# Fitting a minibinder to a Micromonospora flavoprotein

A phenylalanine on one helix of the target, a flavoprotein from Micromonospora, sat at the heart of this site, with a 63-residue helical minibinder modelled around it.

Target sequence: MPGKTRSPVLHLVVCGTGPAAELAPFITACQDLCWQVHVITTPEAAGREDHARLADLTHHPVRPDERAEALHPLPPADAFAVAPASFDLVNRWAYGFNDSLALRLLNEATAVGLPVVAVPAPEPALARHPAFAESLERLRHWGVTVTAPAVGHPGPWEAAARVVSTWTRFARVPAQPSPERARDAEDLATQPG

Starting binder: MRFNFDEDIDDFIYKGLSDYGKEQGFSPEETAELIRENKEIMRRFLRIRAKNYGEDFLEELIR

Computed backbone of the complex, before any changes:
């Protein structure tokens, strides 16, 4: 019988410029799969999202910057979703820019290799820019799951929810690692050989 | 009863994705595609969990 477990943590990076109509169903779908959802907004999304509404939906504060994270620290993430993923965020992320909370967290997740799903939503005028395609390929090379921009069914948000669904089976974690287990596992490493 | 991460993880991933495909009503061909698309992502995910939470926890998860 395993020890105590907790719901896995999904960090949801929001950087869209459009309406959040699909965001609530996506969050609800993840919660139905037993994920805790913590929203981080990018600077370009700041002031455009109803933070109070998102906090009510997720039951957690929205984090737009590092000051907000310092007041309400994020729990460690088990996985990430970036939805919608803007042209600017994708390009900055693909080249390691690290000048926002969202980018810092995504770069750390990428370095560790956590599961990440990104839902690209570039402005139509920028969607075919070669730098964007190159950036998406860099993310894929690092193991990020990038949904197709799709019309019809399922849409890209439903596709992202299906990706999270496949992760769910493998996502259980202990309720809290013991501080003693956080150090090297040996109390008194007394046996050389 | 020694845990072999690579062998035990691959078996767990295969079984977990196969069961998921059956639960979703996928044909055998669709389930095979699911496994091909997700096997490496899930192997990396479980390696991270083994590093973060120890192989004992992972052994319990796999069971």

All structures and binding effects described here were computed, not measured.

That phenylalanine, Phe170, was surrounded by the binder's Phe12 and Leu17 from helix 1 and Met42, Phe45 and Leu46 from helix 2. Salt bridges joined binder Glu23 to target Arg169 and binder Arg49 to target Asp78, while helix 3 lay along the target loop from Arg172 to Pro174.

Each round mutated the working design, meaning the best binder so far, and mutations were carried forward only when they improved on it.

## 1. Glu23→Asp/Phe57→Glu

Against the starting design, the Glu23→Asp/Phe57→Glu variant lost on predicted affinity. The shorter Asp23 in helix 1 kept the salt bridge to target Arg169. In helix 3, Phe57 had rested against target Arg172, Val173 and Pro174, whereas glutamate only grazed Arg6 and Pro174. Lost aromatic packing seemed the likelier cause, although the mutations were not separated.

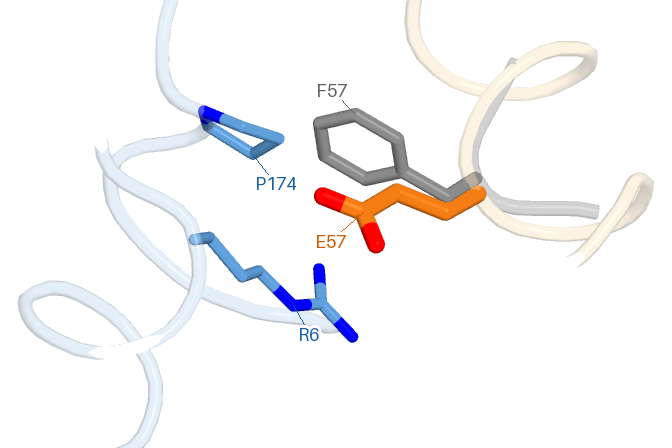
Phe57→Glu with the old binder laid onto the new pose, showing the old side chain in gray, the new in orange, and target Arg6 and Pro174 in blue. Here and below, any dashes link polar atoms that lie close in one sampled model; the text counts only contacts that most of the models share.

## 2. Asn38→Gln

With Asn38→Gln, the binder was predicted to bind better. Asn38 in helix 2 had only brushed target Thr166, but glutamine hydrogen-bonded to target Thr145 and Trp167. Its extra methylene probably brought the amide within reach of both. Binder Ile41 also gained packing against target Gly143, though binder Arg44 and Arg49 each lost a hydrogen bond to the target backbone. Gln38 entered the working design.

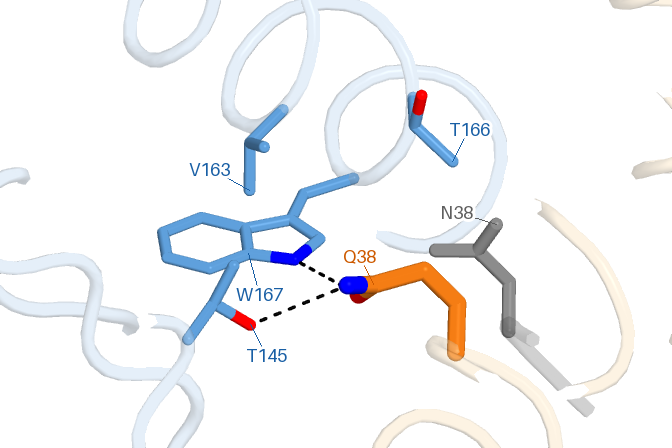
Asn38→Gln among target Thr145, Val163, Thr166 and Trp167.

## 3. Gln38→Ser

The Gln38→Ser mutation hurt predicted binding badly. Serine gave up the hydrogen bonds to target Thr145 and Trp167 and found no lasting contact in their place. This supported the idea that position 38 needed length as well as polarity.

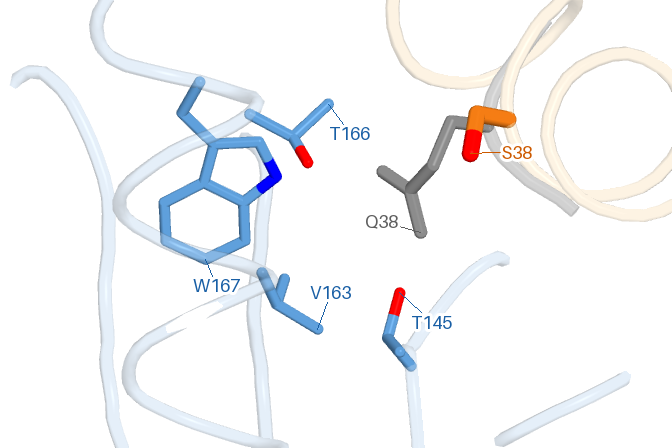
Gln38→Ser among target Thr145, Val163, Thr166 and Trp167.

## 4. Phe12→Val/Glu37→Pro

Compared with the working design, Phe12→Val/Glu37→Pro lost heavily on computed affinity. Phe12 had packed against target Phe170, which the smaller valine hardly reached. Glu37 had lightly touched target Thr145, and proline made no consistent contact. Proline also lacks the backbone NH used in helical hydrogen bonding, so a disturbed helix 2, weaker packing or both could have been responsible.

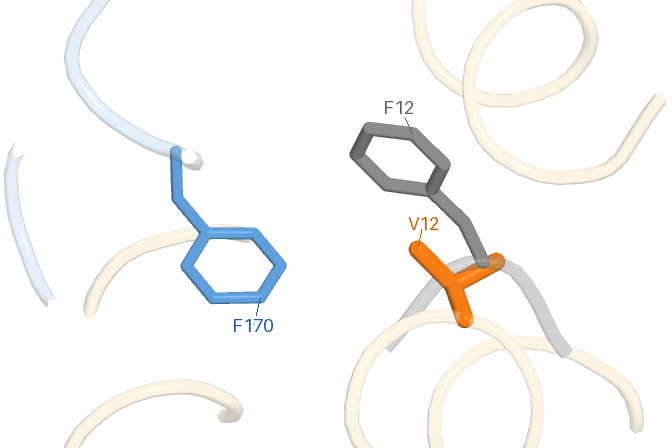
Phe12→Val beside target Phe170.

## 5. Leu46→Tyr/Asn52→Arg

As for Leu46→Tyr/Asn52→Arg, modelled binding ended up worse. Tyr46 retained leucine's packing against target Phe170 and added a hydrogen bond to its backbone. Farther along helix 2, Asn52 had lacked a stable partner, while arginine formed a salt bridge with target Asp78 and bonded to the backbone of target Ala77. These contacts looked favorable and did not explain the loss.

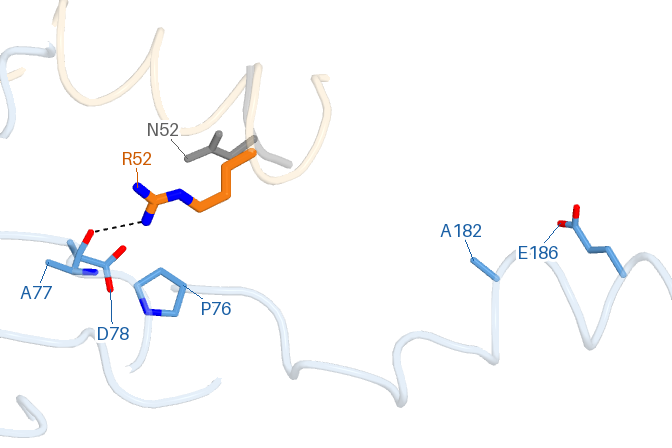
Asn52→Arg with target residues including Pro76, Ala77 and Asp78.

## 6. Phe5→Ile/Arg44→Tyr

The Phe5→Ile/Arg44→Tyr pair weakened predicted binding. Neither residue at position 5 in helix 1 engaged the target steadily. Arg44 in helix 2 had skimmed target Ala111, Val112, Gly113 and Trp142, while tyrosine skimmed only Gly113. Such faint contacts gave little basis for blaming either mutation.

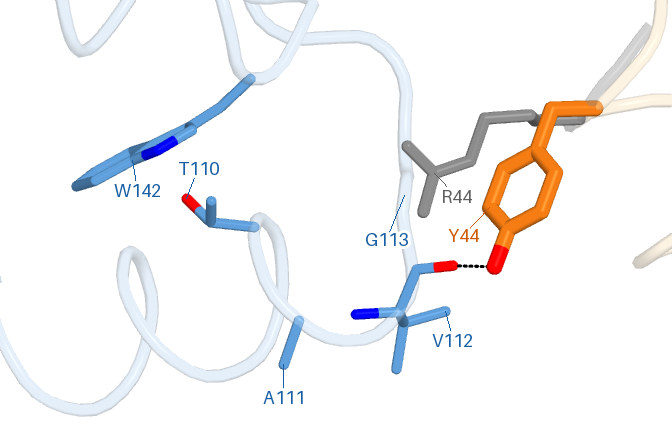
Arg44→Tyr near target Ala111, Val112, Gly113 and Trp142.

## 7. Ile13→Met/Leu46→Ile

The Ile13→Met/Leu46→Ile variant fell behind the working design on predicted affinity. Ile13 in helix 1 had just reached target Phe170, and methionine packed against both Arg169 and Phe170. Ile46 kept leucine's contact with the same ring. The binder shifted on the target, so the added packing may have come at the expense of overall fit.

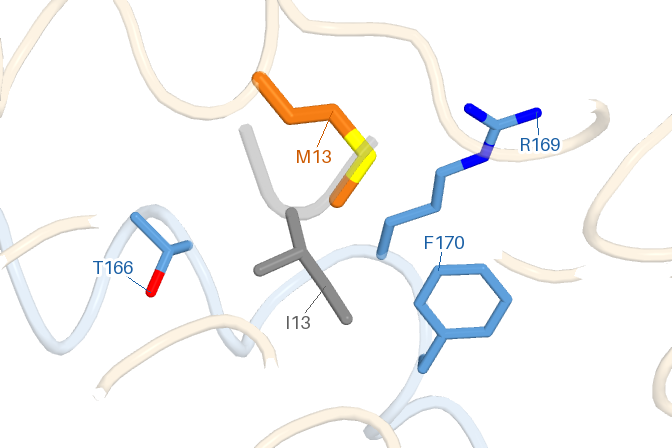
Ile13→Met near target Thr166, Arg169 and Phe170, with the old binder overlaid on the new pose.

## 8. Ile41→Leu/Leu61→Ser

With Ile41→Leu/Leu61→Ser, the binder was expected to bind far worse. Ile41 in helix 2 had leaned on target Pro115 and Gly143, and Leu61 in helix 3 on target Arg172. The variant could not be placed reliably, so its contacts were unknown. Either the altered branching at 41 or the loss of hydrophobic bulk at 61 might have mattered.

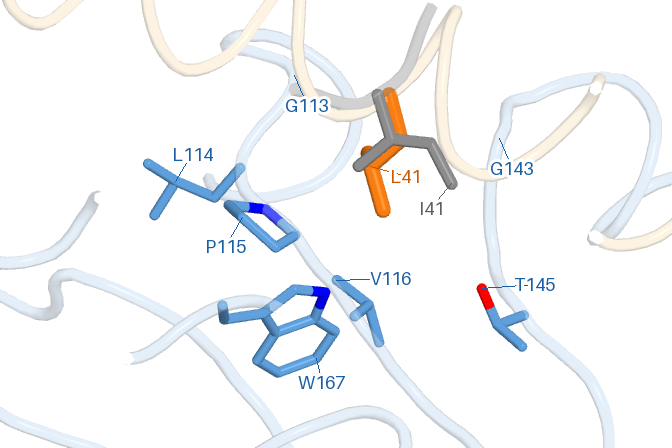
Ile41→Leu with target residues including Pro115, Gly143, Thr145 and Trp167.

## 9. Phe45→Trp

The Phe45→Trp mutation was about neutral for predicted binding. Phe45 in helix 2 had packed against target Asp78, Pro115, Phe170 and Ala171. The larger indole kept these, reached target Trp35 and Trp167, and hydrogen-bonded to the Asp78 backbone. The pocket apparently had room for it, but the extra contacts brought no clear gain, and Phe45 stayed.

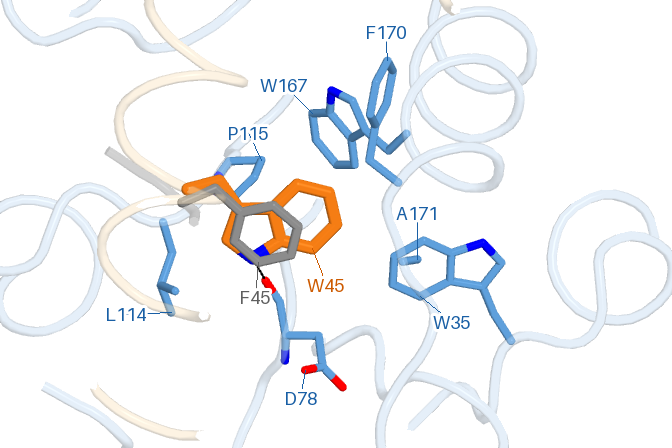
Phe45→Trp among target Trp35, Asp78, Pro115, Trp167 and Phe170.

## 10. Leu17→Val/Glu23→Gln

Against the working design, Leu17→Val/Glu23→Gln lost on modelled affinity. Leu17 had covered target Phe170, whereas valine met Thr166 instead. Uncharged Gln23 lost the salt bridge to target Arg169, and the backbone hydrogen bond from binder Gly16 to that arginine also disappeared. A new salt bridge between binder Glu30 and target Arg162 apparently could not make up for these helix 1 losses.

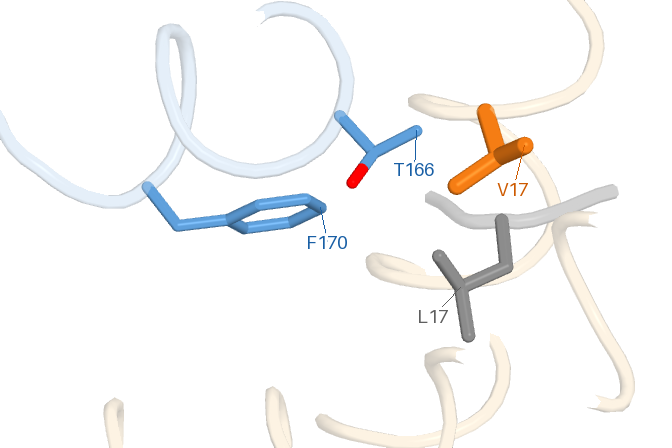
Leu17→Val beside target Thr166 and Phe170.

## 11. Arg49→Lys/Phe57→Asp

As for Arg49→Lys/Phe57→Asp, predicted binding ended up much worse. Arg49 in helix 2 had paired with target Asp78 and bonded to the backbone of Ala171 and Arg172, while Phe57 had covered the target loop through Pro174. No trustworthy pose emerged for the variant. As in round 1, an acid had replaced Phe57, which suggested that the ring mattered without isolating it.

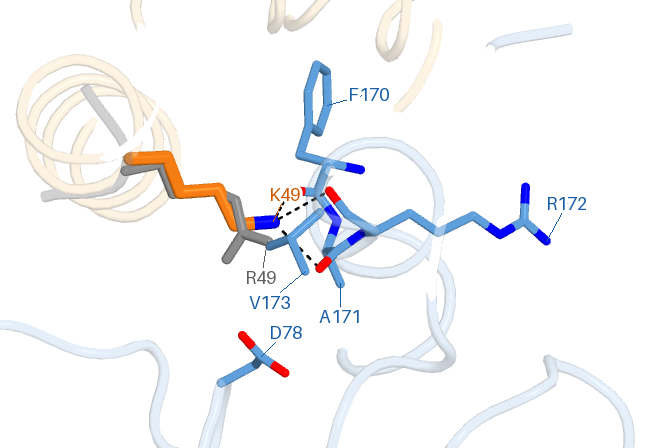
Arg49→Lys with target Asp78, Phe170, Ala171, Arg172 and Val173.

## 12. Met42→Ile

The Met42→Ile mutation left computed binding about the same. Methionine had extended from helix 2 to target Pro115, Trp167 and Phe170, while isoleucine kept only Phe170. Hydrophobic contact with that ring may have been enough here. The working design retained Met42.

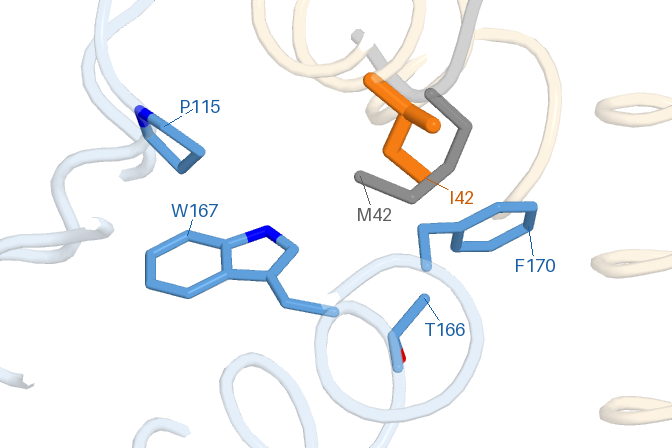
Met42→Ile near target Pro115, Thr166, Trp167 and Phe170.

## 13. Arg47→Met

The Arg47→Met variant roughly tied with the working design on predicted affinity. Neither side chain at this helix 2 position made lasting contact with the target, which probably explained why removing the charge mattered so little. The mutation was not kept.

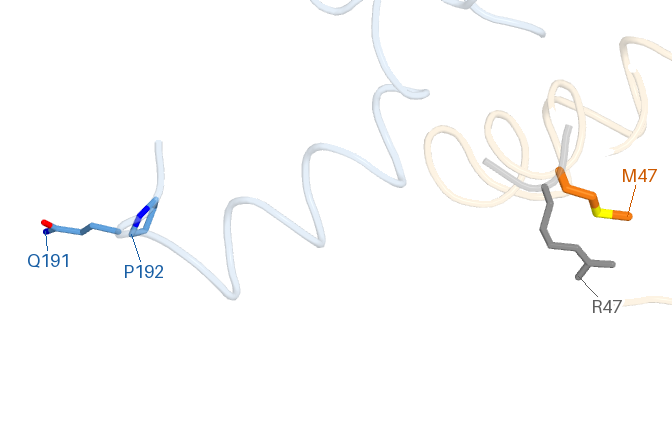
Arg47→Met with target Gln191 and Pro192.

## 14. Ile13→Ser

With Ile13→Ser, the binder was predicted to bind worse. Serine lost only a glancing contact with target Phe170, yet the pose moved. Binder Leu17 came off Phe170, and the backbone of binder Gly16 switched from target Arg169 to Arg162. Since the pose had also shifted in round 7, isoleucine's particular shape may have helped to seat helix 1.

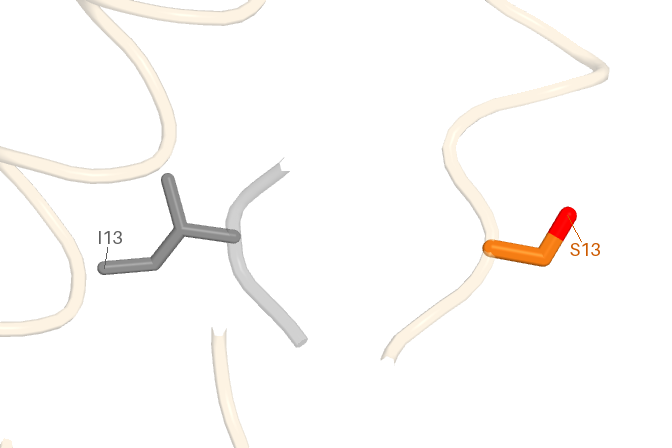
Ile13→Ser with the old binder overlaid on the new pose and no target residue close enough to draw.

## 15. Phe45→Trp/Leu46→Phe

The Phe45→Trp/Leu46→Phe pair helped predicted binding. Trp45 again added packing against target Trp35 and Trp167 and a hydrogen bond to the Asp78 backbone, while Phe46 took over leucine's contact with target Phe170. Binder Arg49 let go of target Asp78 and Ala171 and bonded to the Phe170 backbone.

Trp45 alone had tied in round 9, so the gain depended on adding Phe46, perhaps through a closer fit between rings. Whether Phe46 would have helped without Trp45 was untested. Both joined the working design.

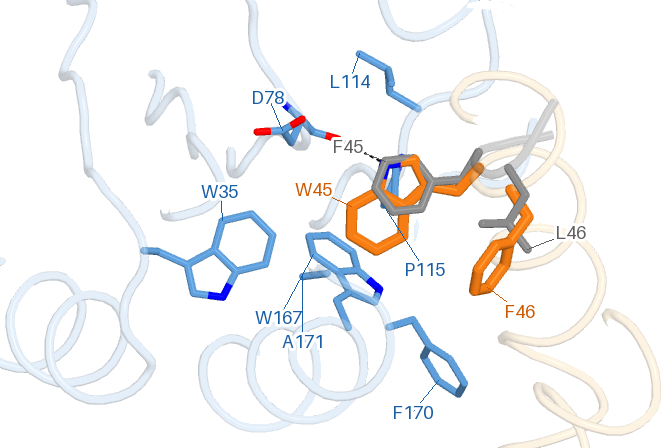
Phe45→Trp/Leu46→Phe among target Trp35, Asp78, Pro115, Trp167 and Phe170.

## 16. Glu23→Ser/Trp45→Leu

Against the updated working design, Glu23→Ser/Trp45→Leu lost on predicted affinity. Ser23 merely brushed target Arg169, where glutamate had formed a salt bridge. Leu45 kept target Pro115 and Phe170 but lost the rest of the indole's packing and its hydrogen bond. Binder Arg49 regained its salt bridge to target Asp78, apparently too little to compensate. Either mutation could have caused the drop.

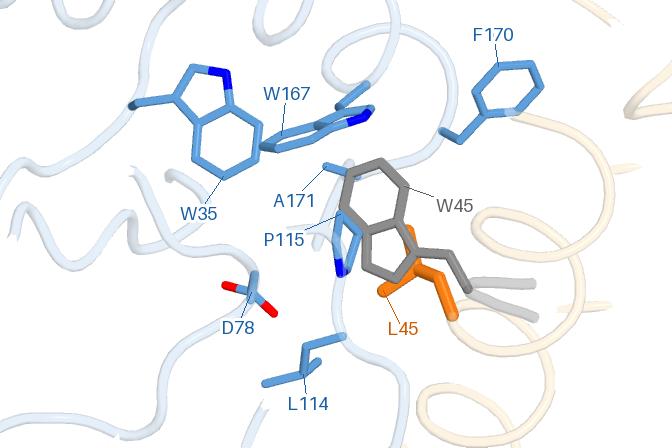
Trp45→Leu among target Trp35, Asp78, Pro115, Trp167 and Phe170.

## 17. Tyr20→Phe/Arg49→Lys

As for Tyr20→Phe/Arg49→Lys, modelled binding ended up better, and both mutations were kept. Phe20 in helix 1 preserved tyrosine's packing against target Ser165, Thr166 and Arg169 but lacked its hydrogen bonds to Ser165 and the Arg162 backbone. Lys49, like arginine, bonded to the backbone of target Phe170 and Arg172.

The contacts did not explain the gain, and neither mutation was tested alone. Lysine's acceptance here cast more suspicion on Asp57 in round 11, though the neighboring binder residues had changed in between.

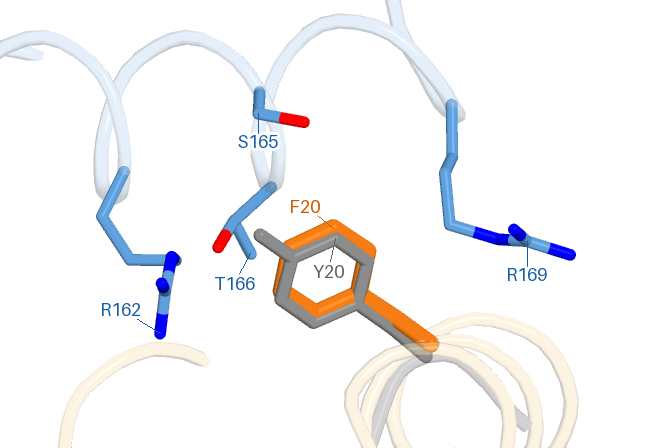
Tyr20→Phe beside target Arg162, Ser165, Thr166 and Arg169.

## What the target wants from a binder

The best design came from round 17 and carried Tyr20→Phe/Asn38→Gln/Phe45→Trp/Leu46→Phe/Arg49→Lys. It was predicted to bind far better than the start, and its interface was modelled with confidence.

Final binder: MRFNFDEDIDDFIYKGLSDFGKEQGFSPEETAELIREQKEIMRRWFRIKAKNYGEDFLEELIR

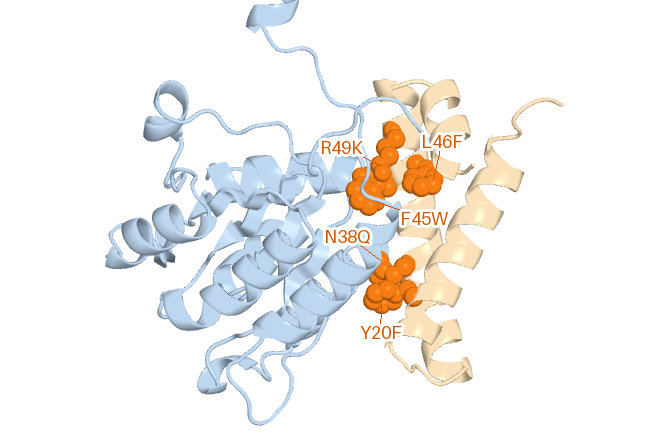
The final complex, with the target in pale blue, the binder in pale orange and side chains that differ from the start as orange spheres.

The predictions favored a hydrophobic enclosure around target Phe170, built from binder Phe12, Leu17, Met42, Trp45 and Phe46. The larger aromatics at 45 and 46 helped as a pair, while position 42 also accepted isoleucine. The clearest single preference was for glutamine at 38, long enough to hydrogen-bond with target Thr145 and Trp167.

Around that core, the favored binder kept an acid at 23 opposite target Arg169, an aromatic ring at 20 against the same helix, and a long hydrogen-bond donor at 49 for the target backbone. Binder Ile41 and Ile48 covered the target patch from Val112 to Pro115, and binder Tyr53, Phe57 and Leu61 lined the target loop from Arg172 to Pro174.

The predictions argued directly against serine at binder positions 13 and 38. With less certainty, since these came in pairs, they also disfavored acids at 57, proline at 37, neutral residues at 23, and smaller side chains at 12, 17, 45 and 61. Extra contacts alone were a poor guide, because several variants gained them without improving predicted binding.